Sequence edits to a minibinder against a CENP-V/GFA domain protein

The starting design was an 80-residue, largely helical minibinder, modelled against a CENP-V/GFA domain-containing protein from Pseudomonadota.

Target sequence: MITGKCYCGAISYELQSAPVKSGICTCQDCQRLTGGTAWPFMAVLKEALLIHGTVKEFTRSAASGKHIHVGFCDTCGSTVFGRPERWPHLTIVGASSLDDKSLFYPEVQVWSSEAPEWMPFLSAVPQFDKDAS

Starting binder sequence: QDDDDDRGVEALMGDTRVAERVERLLRERGLPFSDRDILFVIIASRMQENGKSADEVLDELERMSADELRAAINDVFSFN

Predicted complex (target, then binder):
């Protein structure tokens, strides 16, 4: 079973099915929101994510013009998920919150053009300058 | 059409006829089986956006070349 939690543990979750896809996003928005140079993500079916605790959300605009609803812990500040309106059947869960990070298998890097020059890219996975298109 | 418009991804994955068409499409286009769930997400999303049945969306996907289908699959990672 795949489980995770925010830094303080007030939010925890479990995935009832394996991620549809996993990857690394290095876009500027992910860097600012998470405080890291990359956000490892798991795209999961919306109904596969069971959350315990209270998640606070804010809404941001995406480059597509649609919105993304970002879930975070208002006690410790950890970002937990993004819910893009473009893909309403998916929730995008941050893999940094996994209890067992060895269960994360990134398959793609998106927005590699926005990664800092000093950050190495993942070898052996597809790289996209922007969204995978 | 009406009932198909309300189906989510898990309902589509459990529909043997739809699943067989999806898996055949992957094989015929030389796409990895790991893209199977992504195709169900695309089908559910197009059904919801366009008011189409699963069969109508599958007809559209089956008219795509392998390159066009790969592009549609990769577009699912376009969250921004």
């Amino acid at each position: 079973m795949i489980t995770g939690k925010c830094y303080c543990g007030a939010i925890s979750y479990e995935l009832q099915s394996a991620p549809v896809k996993s990857g690394i996003c290095t876009c500027q928005d992910c860097q600012r929101l998470t405080g890291g140079t990359a956000w490892p993500f798991m795209a999961v079916l919306k109904e596969a994510l069971l959350i315990h605790g209270t998640v606070k959300e804010f809404t941001r605009s995406a480059a597509s013009g649609k919105h993304i609803h970002v879930g975070f812990c208002d006690t410790c500040g950890s970002t937990v998920f993004g819910r893009p309106e473009r893909w309403p059947h998916l929730t995008i869960v941050g893999a940094s919150s996994l209890d067992d990070k060895s269960l994360f298998y990134p398959e793609v890097q998106v927005w590699s053009s926005e990664a800092p020059e000093w950050m190495p890219f993942l070898s052996a996975v597809p790289q996209f300058d922007k969204d995978a298109s | 059409q009406d009932d198909d418009d309300d189906r989510g991804v898990e309902a589509l994955m459990g529909d043997t006829r739809v699943a067989e068409r999806v898996e055949r499409l992957l094989r015929e286009r030389g796409l990895p089986f790991s893209d199977r769930d992504i195709l169900f997400v695309i089908i559910a999303s197009r059904m919801q956006e366009n008011g189409k049945s699963a069969d109508e969306v599958l007809d559209e996907l089956e008219r795509m070349s392998a390159d066009e289908l790969r592009a549609a699959i990769n577009d699912v990672f376009s969250f921004n």

Binder helix 1 lay against target L45, E47 and H89. Helix 3 ran across target V20, K21, W87, H89 and L90, while helix 5 and the C-terminal tail reached a site that included target F41, R86, P84 and W111. All structures and reported effects on binding came from computation, and none from experiment.

Each trial was compared with the parent sequence, meaning the best design up to that point. Edited residues belong to the binder, and their contact partners to the target.

Trial 1. A44→R + F77→L changed a helix 3 residue touching target H89 and a helix 5 residue touching K21. The pair was predicted to be tolerated, without improving on the parent sequence. R44 still met H89, and L77 added V108 to its K21 contact, suggesting that an aliphatic side chain could serve at position 77.

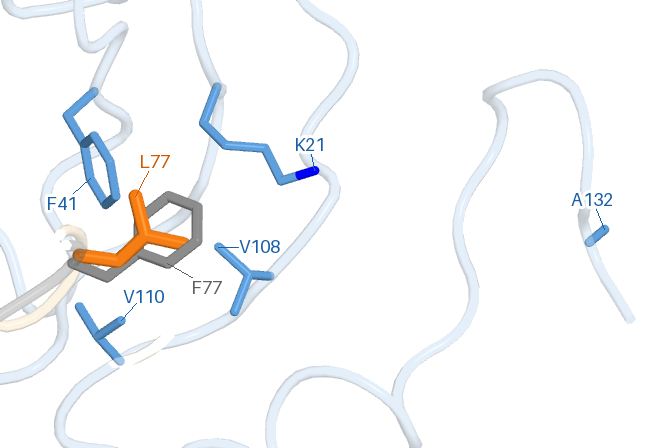
F77→L near target K21, F41 and V108, with the old side chain gray, the new one orange and target residues blue. In every panel, a dashed line is a polar contact in that particular model; the text counts only contacts that most of the models share.

Trial 2. N80→V replaced the last residue, which hydrogen-bonded to target R60 and lay against W111. The modelled interaction hardly changed, and the parent sequence stayed. Valine lost the R60 bond but contacted C25, C27 and W111 and made a backbone hydrogen bond with A63, perhaps an even exchange.

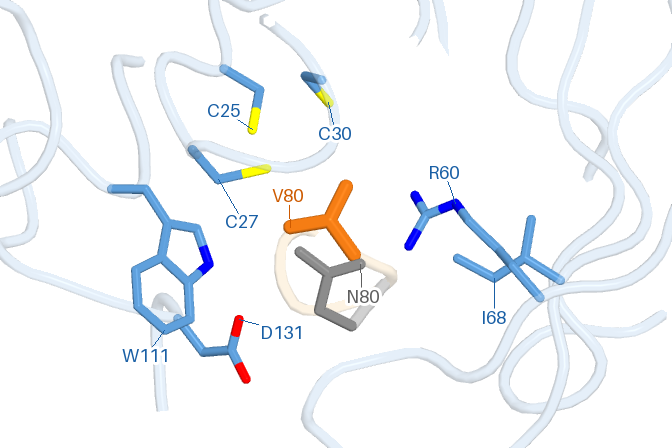
N80→V with target C25, C27, R60 and W111.

Trial 3. N80→H put a ring at the same site beside target R60 and W111. This too was predicted to be tolerated and was not retained. Histidine touched C27 and W111 and bonded to A63 through the backbone, while binder S78 lost its hydrogen bond to R86. The terminal position appeared to accept varied chemistry.

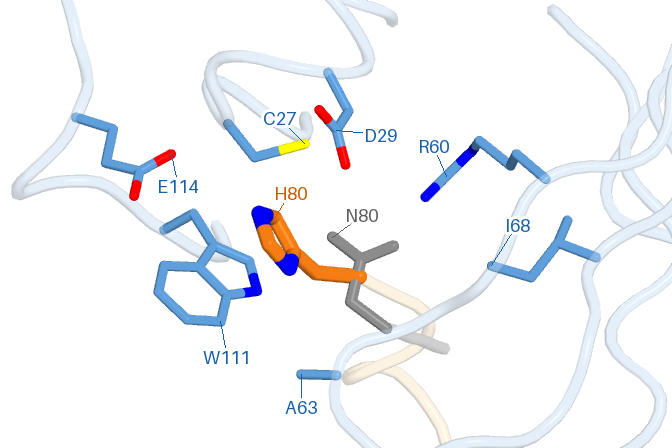
N80→H with target C27, R60, A63 and W111.

Trial 4. E10→R + V41→F reversed a helix 1 charge beside the acidic target E47 and enlarged a helix 3 residue resting on L90. The modelled interaction got weaker, so the pair was dropped. The new phenylalanine reached H89 as well as L90, but R10 only grazed E47. The binder shifted, separating its V9 from L45 and its A44 from H89. Crowding by the ring was a plausible cause, although the edits were not separated here.

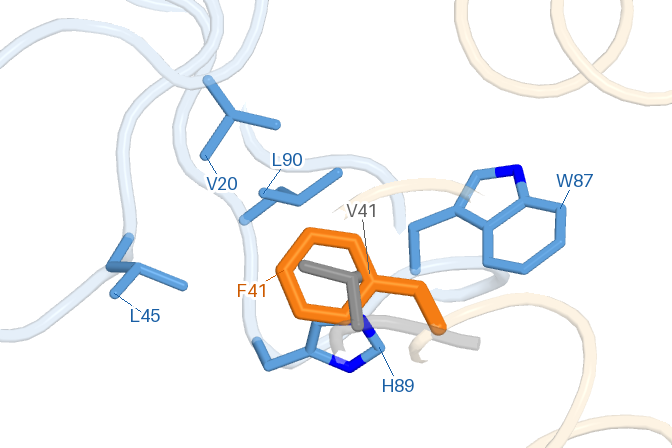
V41→F with target V20, W87, H89 and L90.

Trial 5. V76→I lengthened a helix 5 residue that contacted target W87 and shared a backbone hydrogen bond with it. The predicted effect was neutral, leaving the parent sequence in place. Isoleucine touched K21 and W87, and binder I42 and D75 also met W87, but the hydrogen bond disappeared. There seemed to be room for one more carbon.

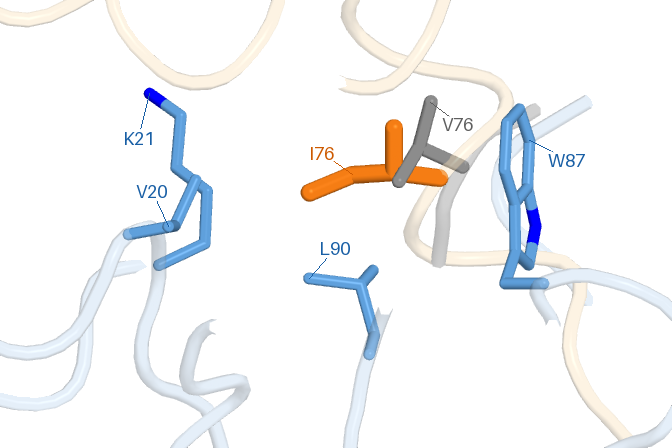
V76→I with target V20, K21, W87 and L90.

Trial 6. S45→T + S78→N altered two serines. The first, in helix 3, touched target W87; the second, in the tail, touched D131 and hydrogen-bonded with R86 and A132. The combination was predicted to be advantageous and became the parent sequence. T45 stayed on W87, and N78 kept R86 and D131 but lost the A132 bond. Threonine's methyl group may have suited the tryptophan ring, but the contacts did not explain the gain, and neither edit could be credited alone.

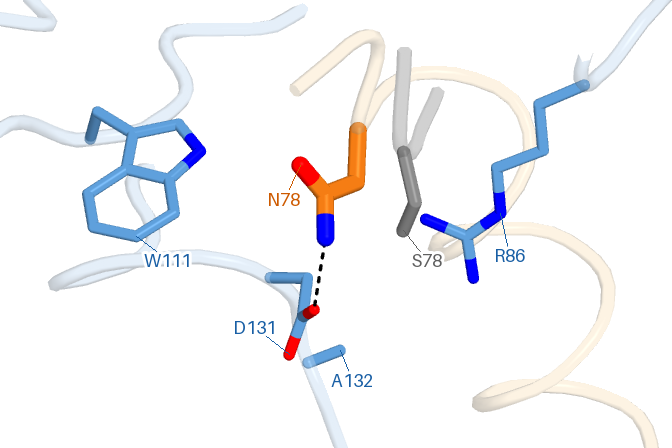
S78→N with target R86, W111, D131 and A132.

Trial 7. I38→A trimmed a helix 3 side chain that lay against target V20. The modelled interaction got stronger, and the edit was carried forward. Alanine only brushed V20 and K21, and binder V76 lost its hydrogen bond to W87. However, binder V41 gained V20 and W87, and I42 gained W87. Removing bulk probably let the helix settle onto this hydrophobic surface.

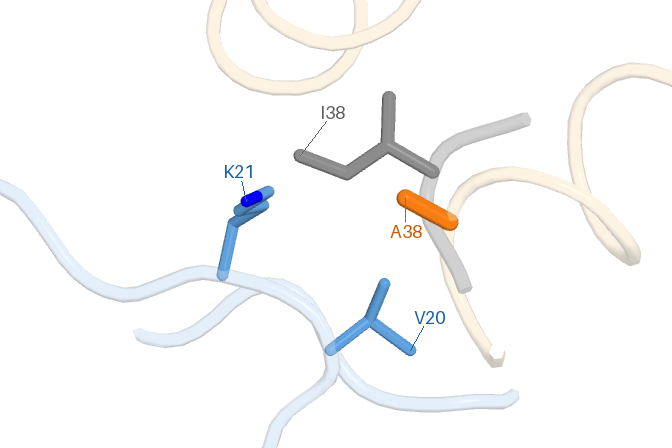
I38→A with target V20 and K21.

Trial 8. E10→R + F77→Y reversed the charge near target E47 and added a hydroxyl to a ring now contacting K21, S22, F41, E107, V108 and A132. The pair was predicted to be tolerated and was not adopted. R10 formed a backbone hydrogen bond with E47. Y77 hydrogen-bonded to E107 but left target F41 and A132, so polar gains may have been offset by lost packing.

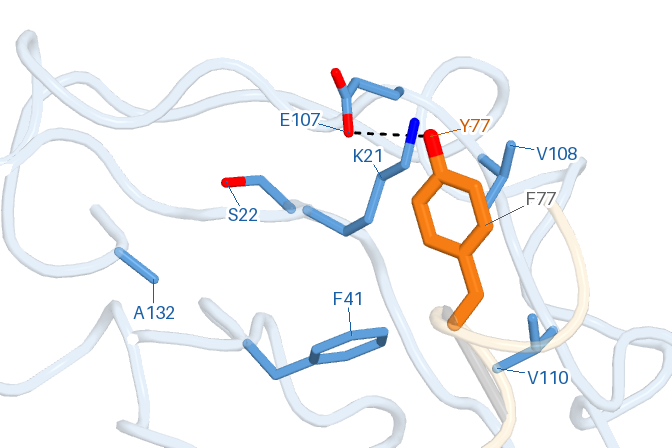
F77→Y with target K21, S22, F41, E107 and V108.

Trial 9. R7→S shortened a residue in the N-terminal loop that had only marginal contact with target H89. Predicted binding was essentially unaffected, and the parent sequence remained. Serine found no lasting partner, consistent with a position at the fringe of the interface.

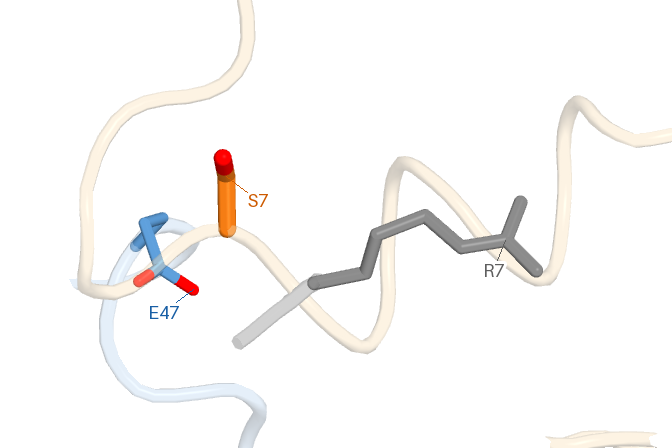
R7→S near target E47, with the old binder superimposed on the new pose.

Trial 10. E10→R, now alone, replaced the glutamate whose negative charge sat close to target E47. The modelled interaction was about as strong as before, and the edit was not kept. Arginine touched E47 and made a backbone hydrogen bond, but no salt bridge. The like charges apparently cost little, which also made V41→F the likelier source of the loss in trial 4.

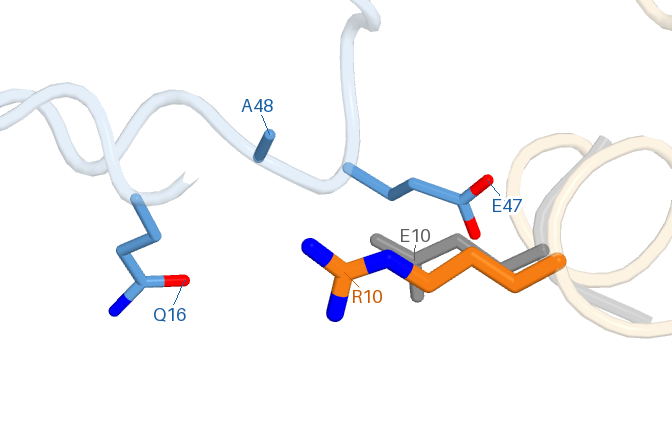
E10→R with target Q16, E47 and A48.

Trial 11. V9→P changed a residue at the start of helix 1 that rested on target L45 and H89. It was predicted to be advantageous and entered the parent sequence. Proline kept both partners, and binder E10 and M13 gained contact with L45, although binder A44 lost a backbone hydrogen bond to H89. Proline often suits the first turn of a helix, and may have steadied this one while still offering a nonpolar surface.

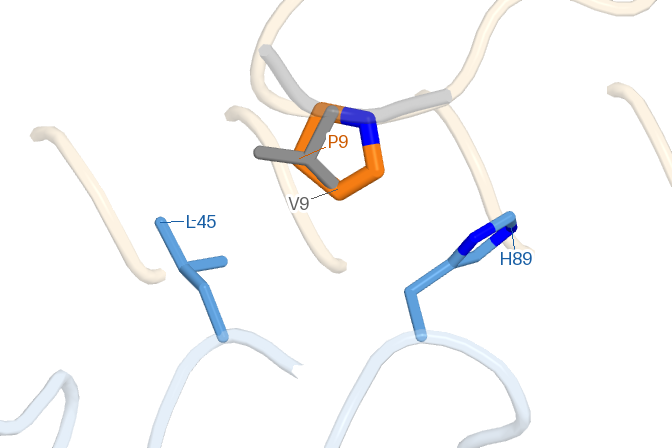
V9→P with target L45 and H89.

Trial 12. A38→V added bulk where alanine had lightly touched target V20 and K21. The modelled interaction weakened, and alanine was retained. Valine contacted V20 and the hydrogen bond from binder V76 to W87 returned, but binder V41, I42 and D75 all lost W87. Like isoleucine, valine seemed to prop the helix away from the tryptophan.

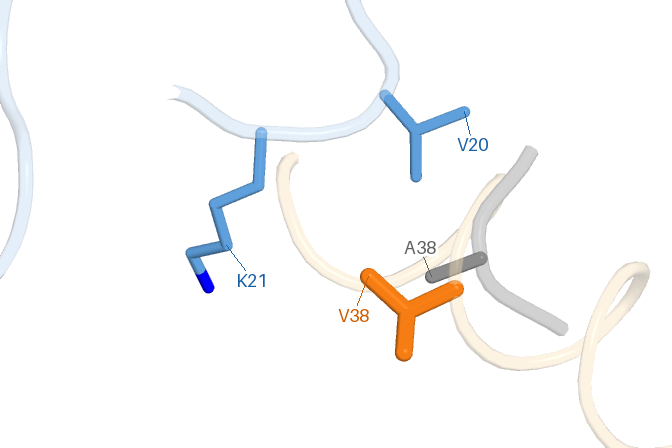
A38→V with target V20 and K21.

Trial 13. P9→S placed a small polar residue where proline met target L45 and H89. The edit was predicted to be damaging and was discarded. Serine scarcely reached either partner, while binder E10 lost L45 and binder V41 lost V20. Both valine and proline had held this patch, suggesting that it called for a nonpolar side chain.

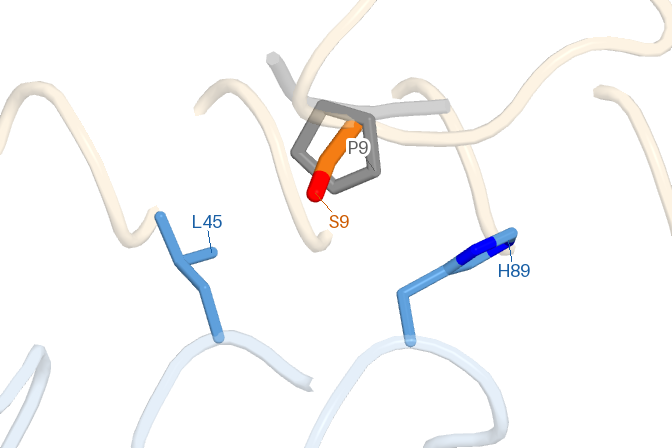
P9→S with target L45 and H89.

Trial 14. M13→F exchanged a flexible helix 1 side chain on target L45 for an aromatic one. The modelled interaction got weaker, so methionine stayed. Phenylalanine made no consistent target contact, and binder P9 and E10 lost H89 and L45, respectively. The rigid ring probably could not fit where methionine had.

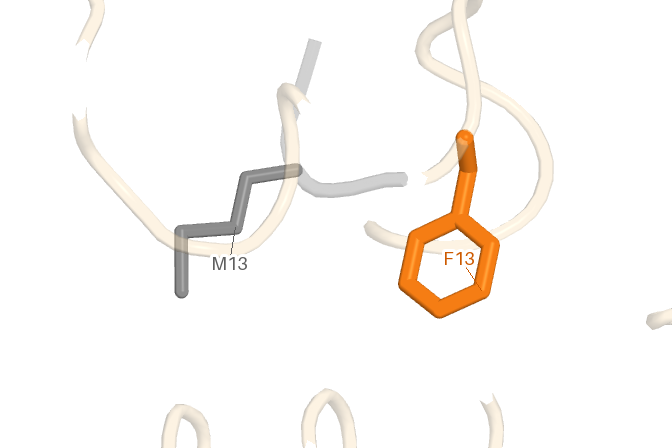
M13→F, with the old binder superimposed on the new pose and no target residue near enough to draw.

Trial 15. F79→P replaced the tail's aromatic ring, which sat among target F41, P84 and I92. This was predicted to be severely damaging and was rejected. Of those partners, proline kept only F41, and binder N74 and D75 lost links to S133 and W87. It likely left a hydrophobic pocket underfilled and may also have constrained the tail's backbone.

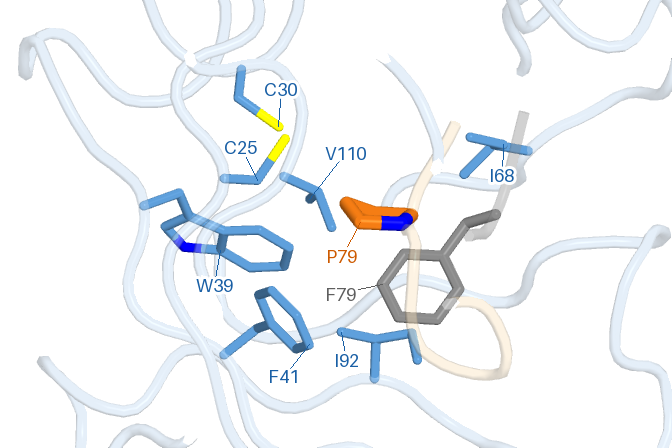
F79→P with target W39, F41, I68 and I92.

Trial 16. I42→L + F77→Y altered a helix 3 residue on target W87 and the ring spanning K21, S22, F41, E107, V108 and A132. Together they weakened the modelled interaction and were not kept. L42 still touched W87, but Y77 retained only K21, and binder V41 lost W87. Tyrosine had been tolerated in trial 8, so leucine or the combination may have been responsible, though the parent sequence also differed.

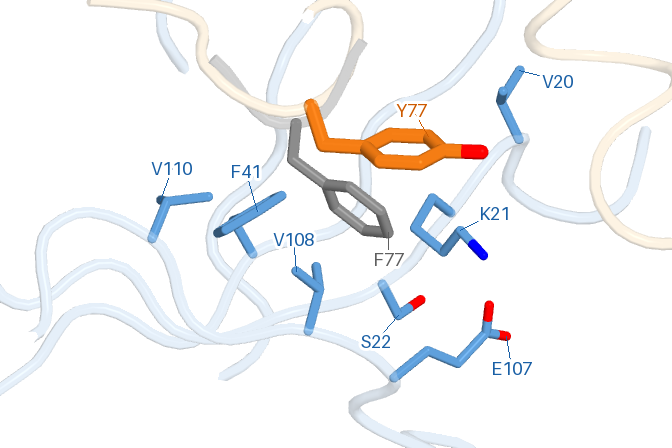
F77→Y with target K21, S22, F41, E107 and V108.

Trial 17. F79→E introduced a charge at the site bounded by target F41, P84 and I92. The prediction was that it would be damaging, and the parent sequence stood. Glutamate left F41 and I92, lying instead against A62, I68, P84 and R86 and hydrogen-bonding to S64. As with proline, the probable cost was losing the ring from its pocket.

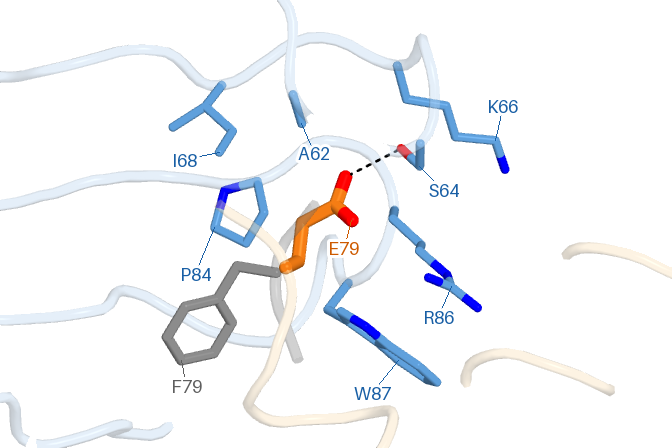
F79→E with target A62, S64, I68, P84 and R86.

Trial 18. V76→D made acidic a helix 5 residue that lay against target K21 and W87. The modelled interaction became much weaker, and the edit was set aside. Aspartate touched V110 and hydrogen-bonded to W111 and, through the backbone, to W87, while binder N74 lost S133. The charge seemed to suit the valine's site poorly and to rearrange this end of the binder.

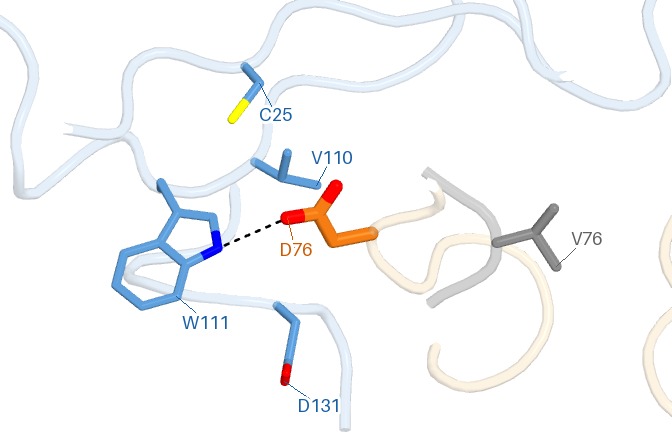
V76→D with target V110, W111 and D131, the old binder superimposed on the new pose.

Trial 19. V76→F put an aromatic ring at the same position between target K21 and W87. It was predicted to be strongly damaging, and valine was kept. Phenylalanine contacted V20, K21 and L90 but not W87, and binder V41 lost V20. Given the tolerance of isoleucine and the cost of aspartate, the site appeared to need a nonpolar residue of moderate size.

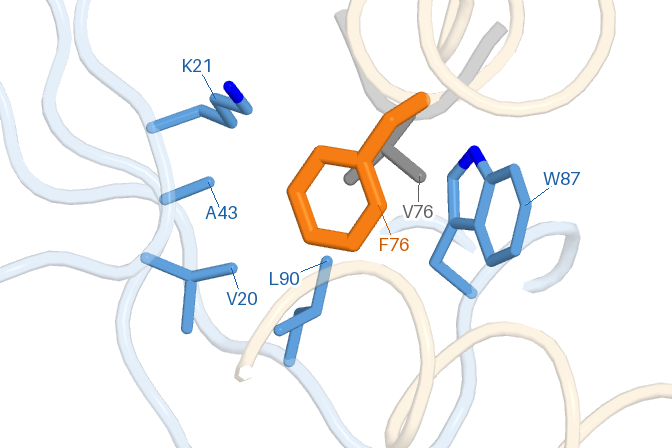
V76→F with target V20, K21, W87 and L90.

The best design overall came from trial 11 and carried V9→P + I38→A + S45→T + S78→N. Its modelled interaction was much stronger than that of the starting design, and its interface was predicted with confidence.

Final binder sequence: QDDDDDRGPEALMGDTRVAERVERLLRERGLPFSDRDALFVIIATRMQENGKSADEVLDELERMSADELRAAINDVFNFN

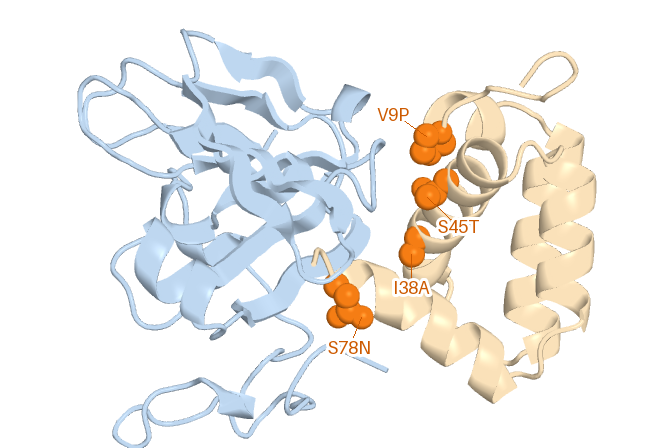
The final complex, with the target pale blue, the binder pale orange and side chains that differ from the start as orange spheres.

For this target, the predictions favored well-fitted nonpolar side chains in three places. In the tail, binder F79 occupied the pocket of target F41, P84 and I92, where proline and glutamate were both costly. Around target V20, K21, W87 and L90, they favored valine or isoleucine at binder position 76, V41 and I42 in helix 3, and a small alanine at 38. At target L45, they favored binder P9 and the flexible M13.

Binder T45 and N78 were favored as a pair. The final model also held salt bridges from binder D35, E49 and D75 to target K21, K66 and R86, respectively, though none was tested directly. Binder positions 7, 10 and 80 tolerated the substitutions tried. The predictions argued against branched bulk at 38, serine at 9, aspartate at 76, and phenylalanine at 13, 76 and probably 41.